Scientist: The target is a phosphopantetheine-binding protein from Micrococcales: MDQIEFMQLIEETLEAESGTLSYTDRLDEIDWDSLANISFIAEVDNRLGVTVNSEQLAKSLTIADLFDTIKVAIQAQ

The starting nanobody, numbered sequentially along its chain, is: QVQLVESGGGLVQAGGSLRLSCAASGITGSLYVSGWYRQAPGKERELVAGIVSTGGTTYYADSVKGRFTISRDNAKNTVYLQMNSLKPEDTAVYYCAAKVSRGLSPPYWGQGTQVTVSS

Here is the predicted structure of the unmutated complex.
């Protein structure tokens, strides 16, 4: 999965318009909460068949960190 | 107007069980994602368990795994927390939170229900 594909996935998951999110956006500034973590885990499992590590996800600070959780999960398979 | 109403809290002896309910009203369709949080005096609110309405994905905090079970009844728009093998450290106000759709909108919150576990 490349950066374009990930951004499209996150835009769909968050119902965000194309071009409104950036990899440097901070999760605490875009109203990302603990329920969003659960939704993200469910959406990644449904779309990609991989399991995101919830402890790593809880430590994520930016959208780029979310992408790292997927890259790590793919490598762990 | 969306409302979440918790019930089922109370006083119970250690080792006992309680079942919490969170009934949602004022929505069209089903809840998207729901969770039970708890807050003990002097501590921050923590997510205890969560459930996505489709697909059955659940989450549990390590401190409650194997003892608590979250479930849902989509026809009633109700989320449940079955709490077994209760310990004094489970004493807290328990809050239901839910989102009605995808996206980053803030969740709706219930008023909270007190759970007290005596030793």
């Amino acid at each position: 999965m490349d950066q374009i594909e990930f951004m499209q996935l996150i835009e769909e998951t968050l119902e965000a318009e194309s071009g409104t999110l950036s990899y440097t956006d901070r999760l605490d500034e875009i109203d990302w909460d603990s329920l969003a973590n659960i939704s993200f885990i469910a959406e990644v499992d449904n779309r990609l068949g991989v399991t995101v590590n919830s402890e790593q996800l809880a430590k994520s600070l930016t959208i780029a960190d979310l992408f790292d959780t997927i890259k790590v999960a793919i490598q762990a398979q | 107007q969306v409302q979440l109403v918790e019930s089922g809290g109370g006083l119970v002896q250690a080792g006992g069980s309680l079942r919490l309910s969170c009934a949602a009203s004022g929505i069209t369709g089903s809840l998207y994602v729901s969770g039970w949080y708890r807050q003990a005096p002097g501590k921050e609110r923590e997510l205890v368990a969560g459930i996505v309405s489709t697909g059955g994905t659940t989450y549990y905090a390590d401190s409650v795994k194997g003892r608590f079970t979250i479930s849902r009844d989509n026809a009633k728009n109700t989320v449940y927390l079955q709490m077994n093998s209760l310990k004094p450290e489970d004493t807290a106000v328990y809050y239901c939170a839910a989102k009605v759709s995808r996206g980053l909108s803030p969740p709706y919150w219930g008023q909270g229900t007190q759970v007290t576990v005596s030793s």

All the structures and binding outcomes we discuss are computed, and none is measured.

The first trial is L104R, in the binder's CDR3. What does it do?

Colleague: L104 rests against the target's L14, I30 and W32. With arginine, predicted binding is stronger, and this becomes the running best. R104 keeps the target's L14 but trades I30 and W32 for D31. Its long stem probably preserves some nonpolar contact while its positive tip suits the acidic surroundings.

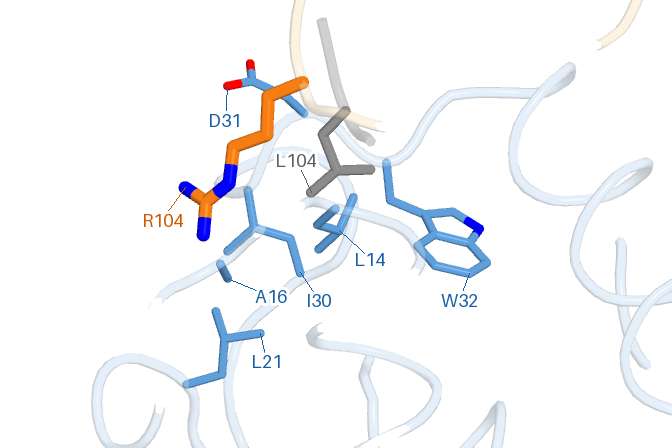
L104R, with the old side chain gray, the new one orange and target residues, including L14, I30, D31 and W32, blue. Throughout, dashed lines are the polar contacts of just the one model drawn; the text follows the consensus of the predictions, so the two can differ.

Scientist: What about G35E in CDR1 together with Y59W in CDR2?

Colleague: G35 only grazes the target's L35, while Y59 lies against its I38 and S54. The pair is computed to be highly unfavorable and is dropped. No reliable bound arrangement emerges. An acid beside a leucine or an oversized ring could be responsible, but their effects cannot be separated.

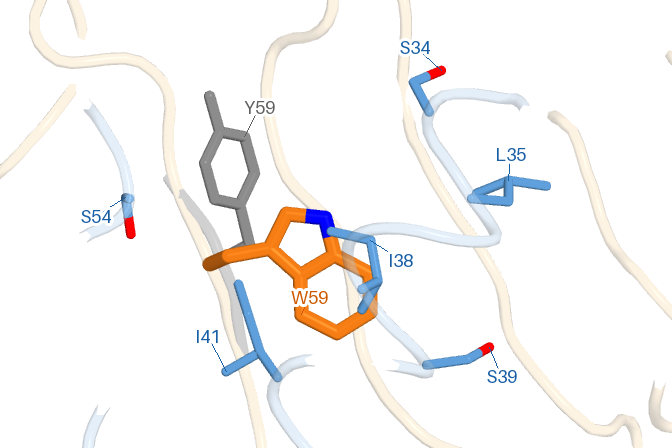
Y59W laid onto the earlier design's pose, near target residues including I38, I41 and S54.

Scientist: And R102S with P107E, both in CDR3?

Colleague: R102 touches the target's E15 and forms a salt bridge with its E43, and P107 sits on its L35. The modelled interaction gets much weaker, so neither replacement stays. The binder's placement is uncertain, but removing a positive charge and adding a negative one plausibly works against it on this acidic surface.

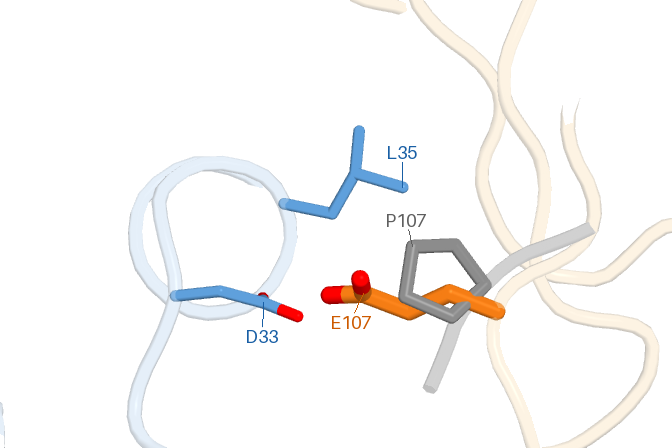
P107E laid onto the earlier design's pose, beside target D33 and L35.

Scientist: How does G103R fare in the same loop?

Colleague: G103 makes a backbone-to-backbone hydrogen bond with the target's T13. Predicted binding is weaker, and glycine stays. R103 leans on the target's E15 instead. Binder Y32 and R104 gain hydrogen bonds, while Y37 and Y59 lose some packing. The gains may not repay those losses and the missing T13 bond.

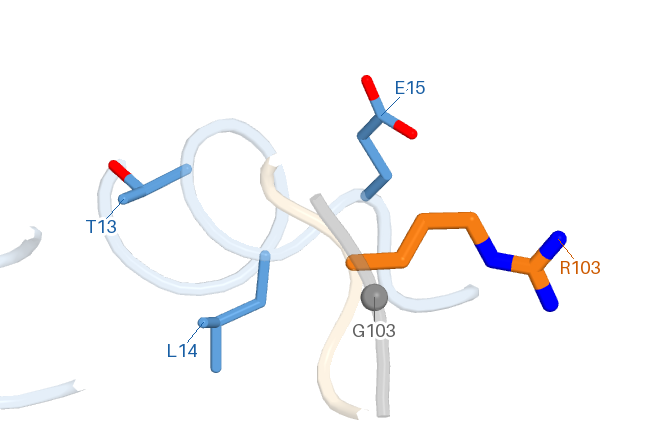
G103R beside target T13, L14 and E15.

Scientist: Suppose G103V comes with R104Y.

Colleague: G103 has that bond to the target's T13, and R104 touches its L14 and D31. This combination is computed to be unfavorable and is set aside. V103 meets the target's T13, A36 and S39, and Y104 its L14 and I30. The backbone bond and D31 contact disappear, as does binder P107's contact with target L35. These losses may explain the result, though neither replacement can be singled out.

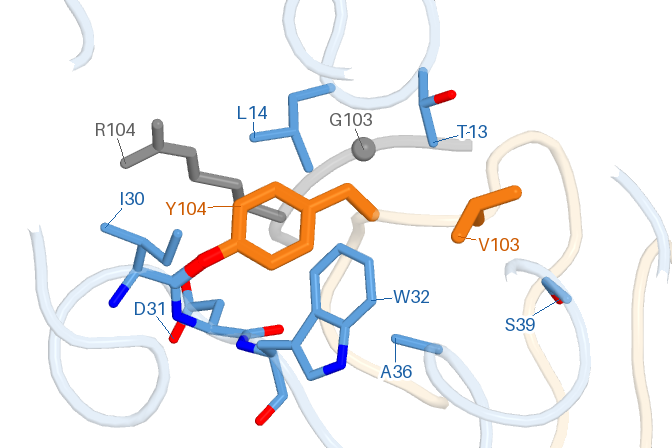
G103V and R104Y, with the old binder laid onto the new pose, near target T13, L14, I30, A36 and S39.

Scientist: What happens with T57I in CDR2?

Colleague: T57 touches the target's A42. The modelled interaction gets weaker, so threonine remains. Isoleucine keeps that contact and also reaches the target's I41 and D45, while binder R102 comes near the like-charged target R47. Pressing a nonpolar group against an aspartate may cost more than the added packing returns.

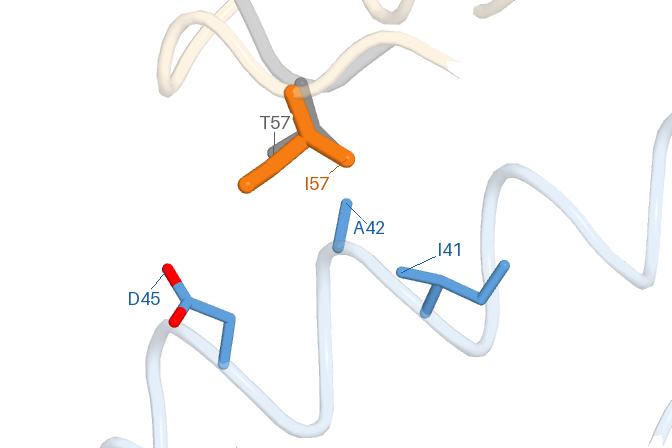
T57I among target I41, A42 and D45.

Scientist: Next is I51V in CDR2, paired with R104F.

Colleague: I51 just brushes the target's I38, and R104 lies on its L14 and D31. Predicted binding is weaker, and the running best stands. V51 remains marginal, while F104 contacts the target's L14, I30 and D31. Losing the positive charge near D31 could matter, but so could a smaller residue at 51 within the nanobody's fold.

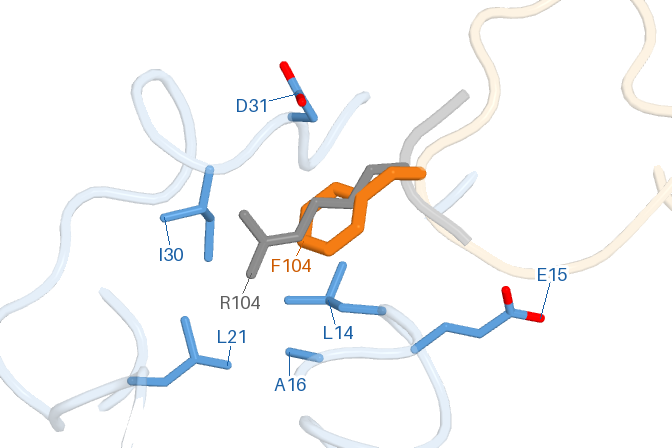
R104F near target residues including L14, I30 and D31.

Scientist: What does G103E do?

Colleague: It replaces the glycine bonded to the target's T13 backbone. The result is computed to be very unfavorable, and it is not kept. There is no dependable structure to inspect, but a glutamate here would probably be repelled by the target's nearby E15.

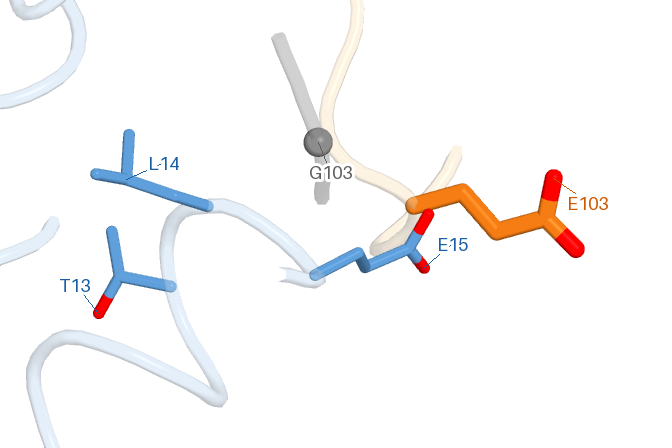
G103E laid onto the earlier design's pose, beside target T13, L14 and E15.

Scientist: And K99R, near the start of CDR3?

Colleague: K99 forms a salt bridge with the target's D33 and touches its L35. The modelled interaction gets stronger, so the running best now carries K99R and L104R. R99 keeps the bridge but leaves L35, and binder R104 gains a hydrogen bond to the backbone of target I30. Arginine's broad, flat charged group may engage the aspartate better than lysine's amine does.

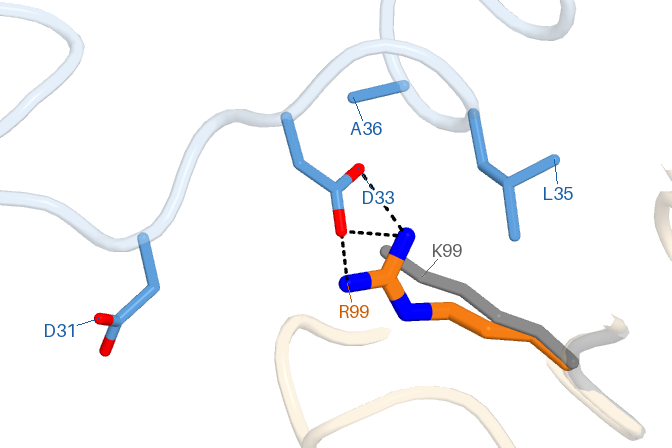
K99R with target D31, D33, L35 and A36.

Scientist: With R99 in place, what does G103R give?

Colleague: G103 still bonds to the target's T13 backbone. Predicted binding is much weaker, so this variant is dropped. R103 packs against the target's E15, forms a salt bridge with it and hydrogen-bonds to it through its own backbone, while binder R102 loses its E15 contact. Those attractive new contacts don't explain so large a fall. Consecutive arginines at 102, 103 and 104 may crowd or repel one another.

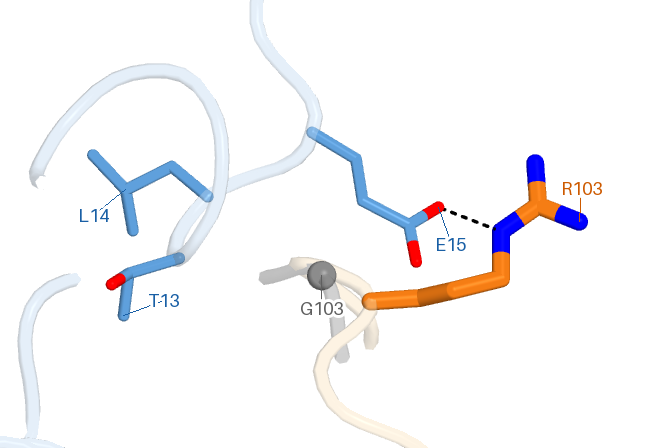
G103R next to target T13, L14 and E15.

Scientist: What about G103R combined with R104L?

Colleague: G103 has its bond to target T13, while R104 touches the target's L14 and D31 and bonds to its I30 backbone. Together the replacements are computed to be favorable, and both join R99 in the running best. R103 forms a salt bridge with target E15 and a hydrogen bond to that residue's backbone. L104 covers the target's L14, I30, D31 and W32. Binder R99 gains a bond to the backbone of target D31, binder P106 also touches D31, and binder Y32 bonds to target E43.

Only position 104 differs from the previous trial, so beside R103 leucine is preferred, although arginine wins in the first trial beside G103. The loop seems to welcome a positive charge at either position, but not at both.

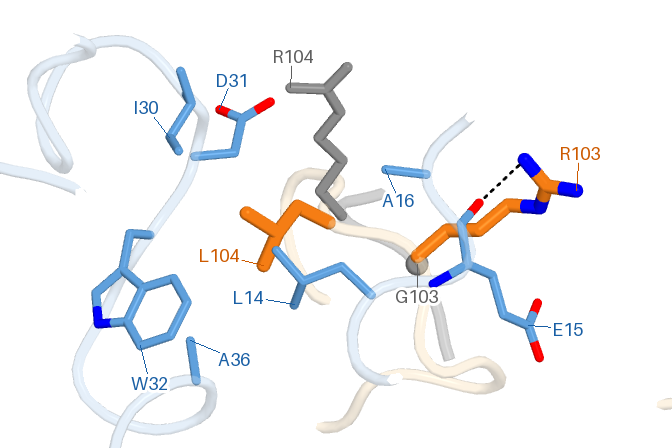
G103R and R104L near target residues including L14, E15, I30, D31 and W32.

Scientist: How does R99N turn out?

Colleague: R99 holds the target's D33 by a salt bridge and its D31 backbone by a hydrogen bond. With asparagine the modelled interaction gets far weaker, and arginine is retained. The complex cannot be placed with confidence, but a short, neutral side chain cannot make that bridge and probably lacks the reach for the other bond.

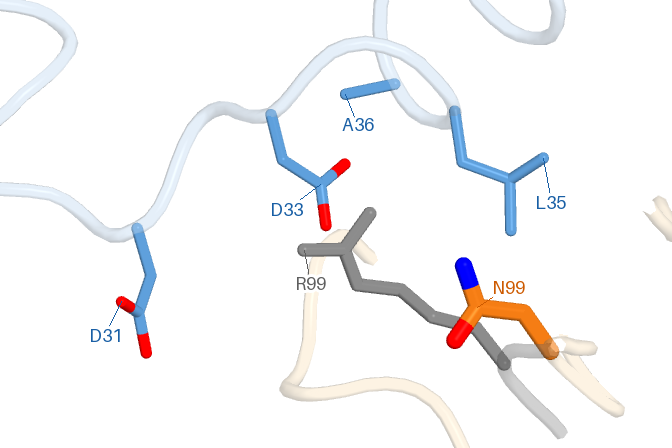
R99N with target D31, D33, L35 and A36.

Scientist: Over in CDR1, what about V33W?

Colleague: V33 nestles against the target's L35 and I38. Predicted binding is far weaker, so valine stays. No trustworthy binding mode appears. Tryptophan is also hydrophobic, so the likely trouble is its bulk in a space that fits valine.

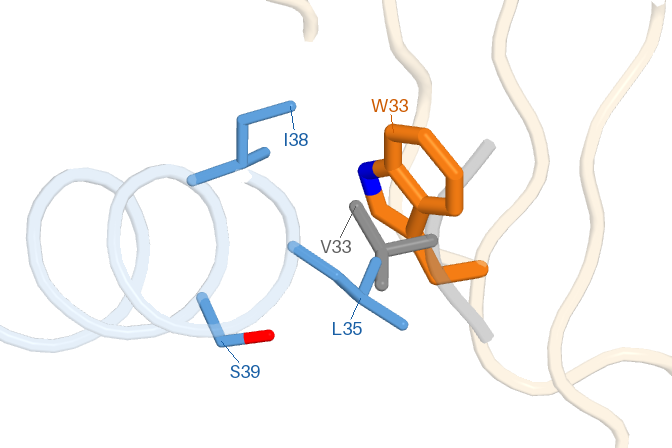
V33W beside target L35, I38 and S39.

Scientist: And L104P?

Colleague: L104 spans the target's L14, I30, D31 and W32. Proline is computed to be strongly unfavorable and is not adopted. Of those residues it reaches only L14 and W32. Binder R102 gains contacts, but R103 loses its packing and salt bridge with target E15, and P107 leaves target L35. Proline's short, constrained ring probably both underfills the site and reshapes the loop.

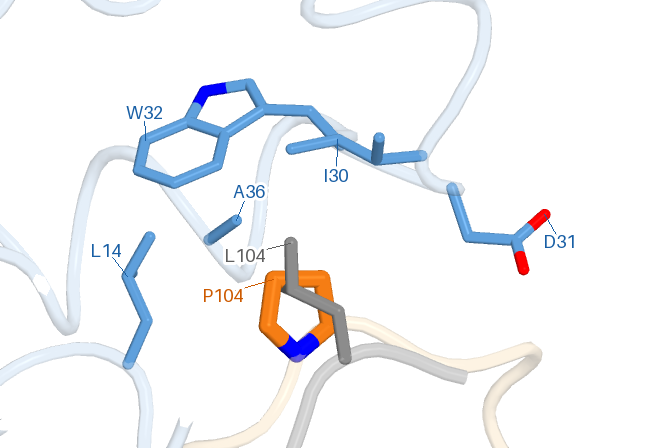
L104P among target L14, I30, D31, W32 and A36.

Scientist: What comes of R99S together with S105N?

Colleague: R99 engages the target's D33 and D31, while S105, also in CDR3, only skims D31. The modelled interaction gets much weaker, and the running best is unchanged. The new contacts are too uncertain to describe. Loss of the arginine is the likely cause, given R99N, though S105N has no separate trial.

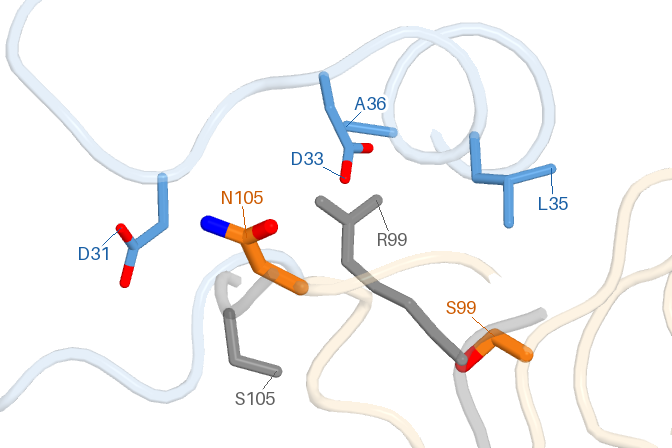
R99S and S105N with target D31, D33, L35 and A36.

Scientist: What does S101G do in CDR3?

Colleague: S101 has no consistent contact with the target. Predicted binding is stronger, and G101 joins the running best. Glycine makes no lasting contact either. Binder T54 gains packing on target A42, while framework L47 leaves target I38 and R103 loses its salt bridge with target E15. The contacts don't explain the gain, though glycine may let the loop bend with less strain.

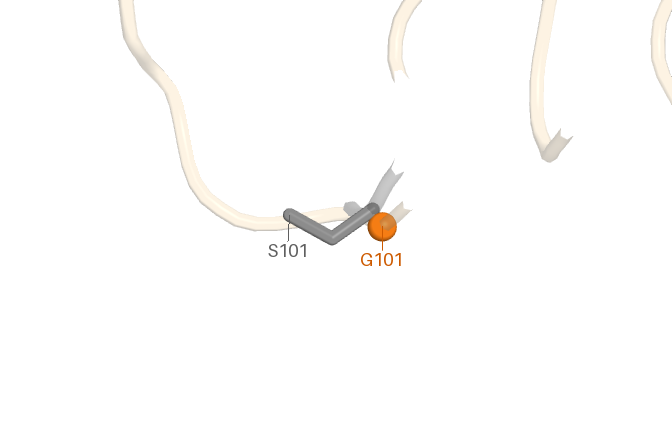
S101G, with no target residue close enough to be drawn.

Scientist: How about T54G in CDR2?

Colleague: T54 lies against the target's A42, E43 and N46 and hydrogen-bonds to E43. The replacement is computed to be unfavorable, so threonine stays. Glycine has no stable hold on the target, and although binder L47 regains target I38, that apparently cannot make up for the missing side chain.

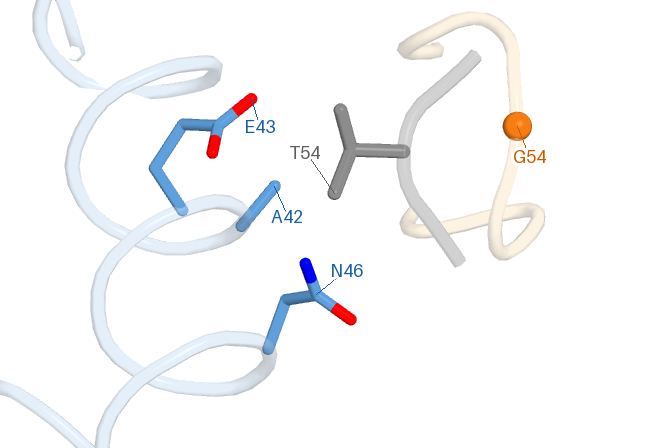
T54G beside target A42, E43 and N46.

Scientist: And T54I?

Colleague: The threonine has the same packing on the target's A42, E43 and N46, with its bond to E43. Predicted binding is about the same, and the running best stands. I54 touches E43 and N46 without a hydrogen bond. Taken with T54G, this suggests that occupying the space matters more than the hydroxyl does.

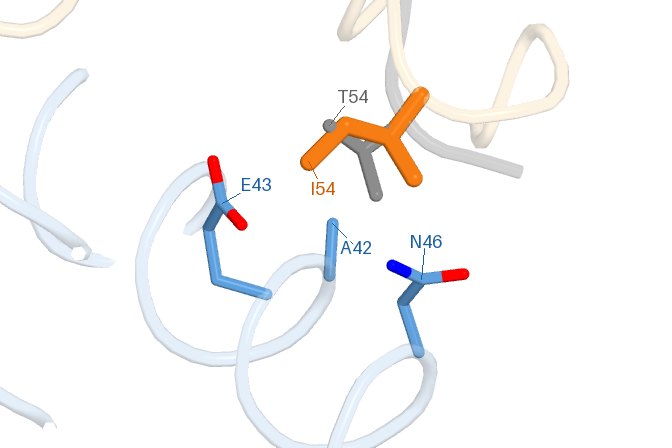
T54I beside target A42, E43 and N46.

Scientist: Which design comes out best overall?

Colleague: The one carrying K99R, S101G and G103R, with position 104 back at its original leucine. Its predicted binding is much stronger than the starting nanobody's, and its interface is modelled with confidence. Its sequence is: QVQLVESGGGLVQAGGSLRLSCAASGITGSLYVSGWYRQAPGKERELVAGIVSTGGTTYYADSVKGRFTISRDNAKNTVYLQMNSLKPEDTAVYYCAARVGRRLSPPYWGQGTQVTVSS

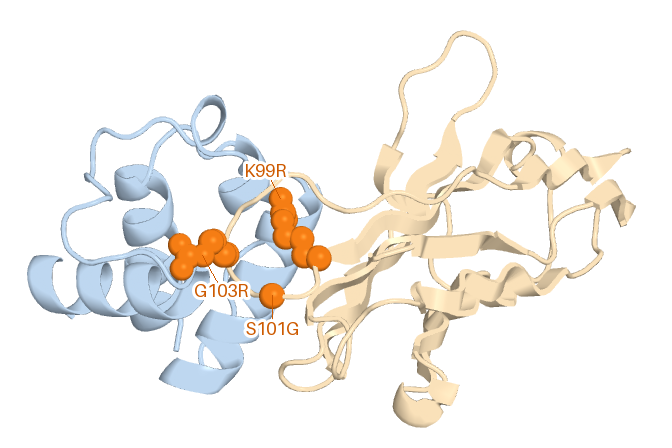
The whole final complex, with the target pale blue, the binder pale orange and the side chains that differ from the start as orange spheres.

Scientist: So what does this target want from a binder?

Colleague: The predictions favor well-placed positive charges in CDR3 facing the target's acids: R99 at D33 and the D31 backbone, R102 at E43 and E15, and R103 at E15. Beside R103, they favor leucine at 104, covering the target's L14, I30 and W32. Glycine is preferred at 101, perhaps for the loop's shape.

Outside CDR3, the favored design fits compact side chains against the target's helix, with V33 on L35 and I38, and V52 and T57 on A42. Binder position 54 does better with a side chain against target E43 and N46, whether threonine or isoleucine. Binder Y32 and Y37 add hydrogen bonds to target E43 and S34, though no trial replaces them.

The predictions disfavor short, neutral residues at 99, tryptophan at 33, isoleucine at 57, proline at 104 and an unbroken run of arginines from 102 to 104. Every variant that adds a glutamate, alone or in a pair, is also computed to bind much more weakly. Positions 103 and 104 are best chosen together, because the residue favored at one depends on the other.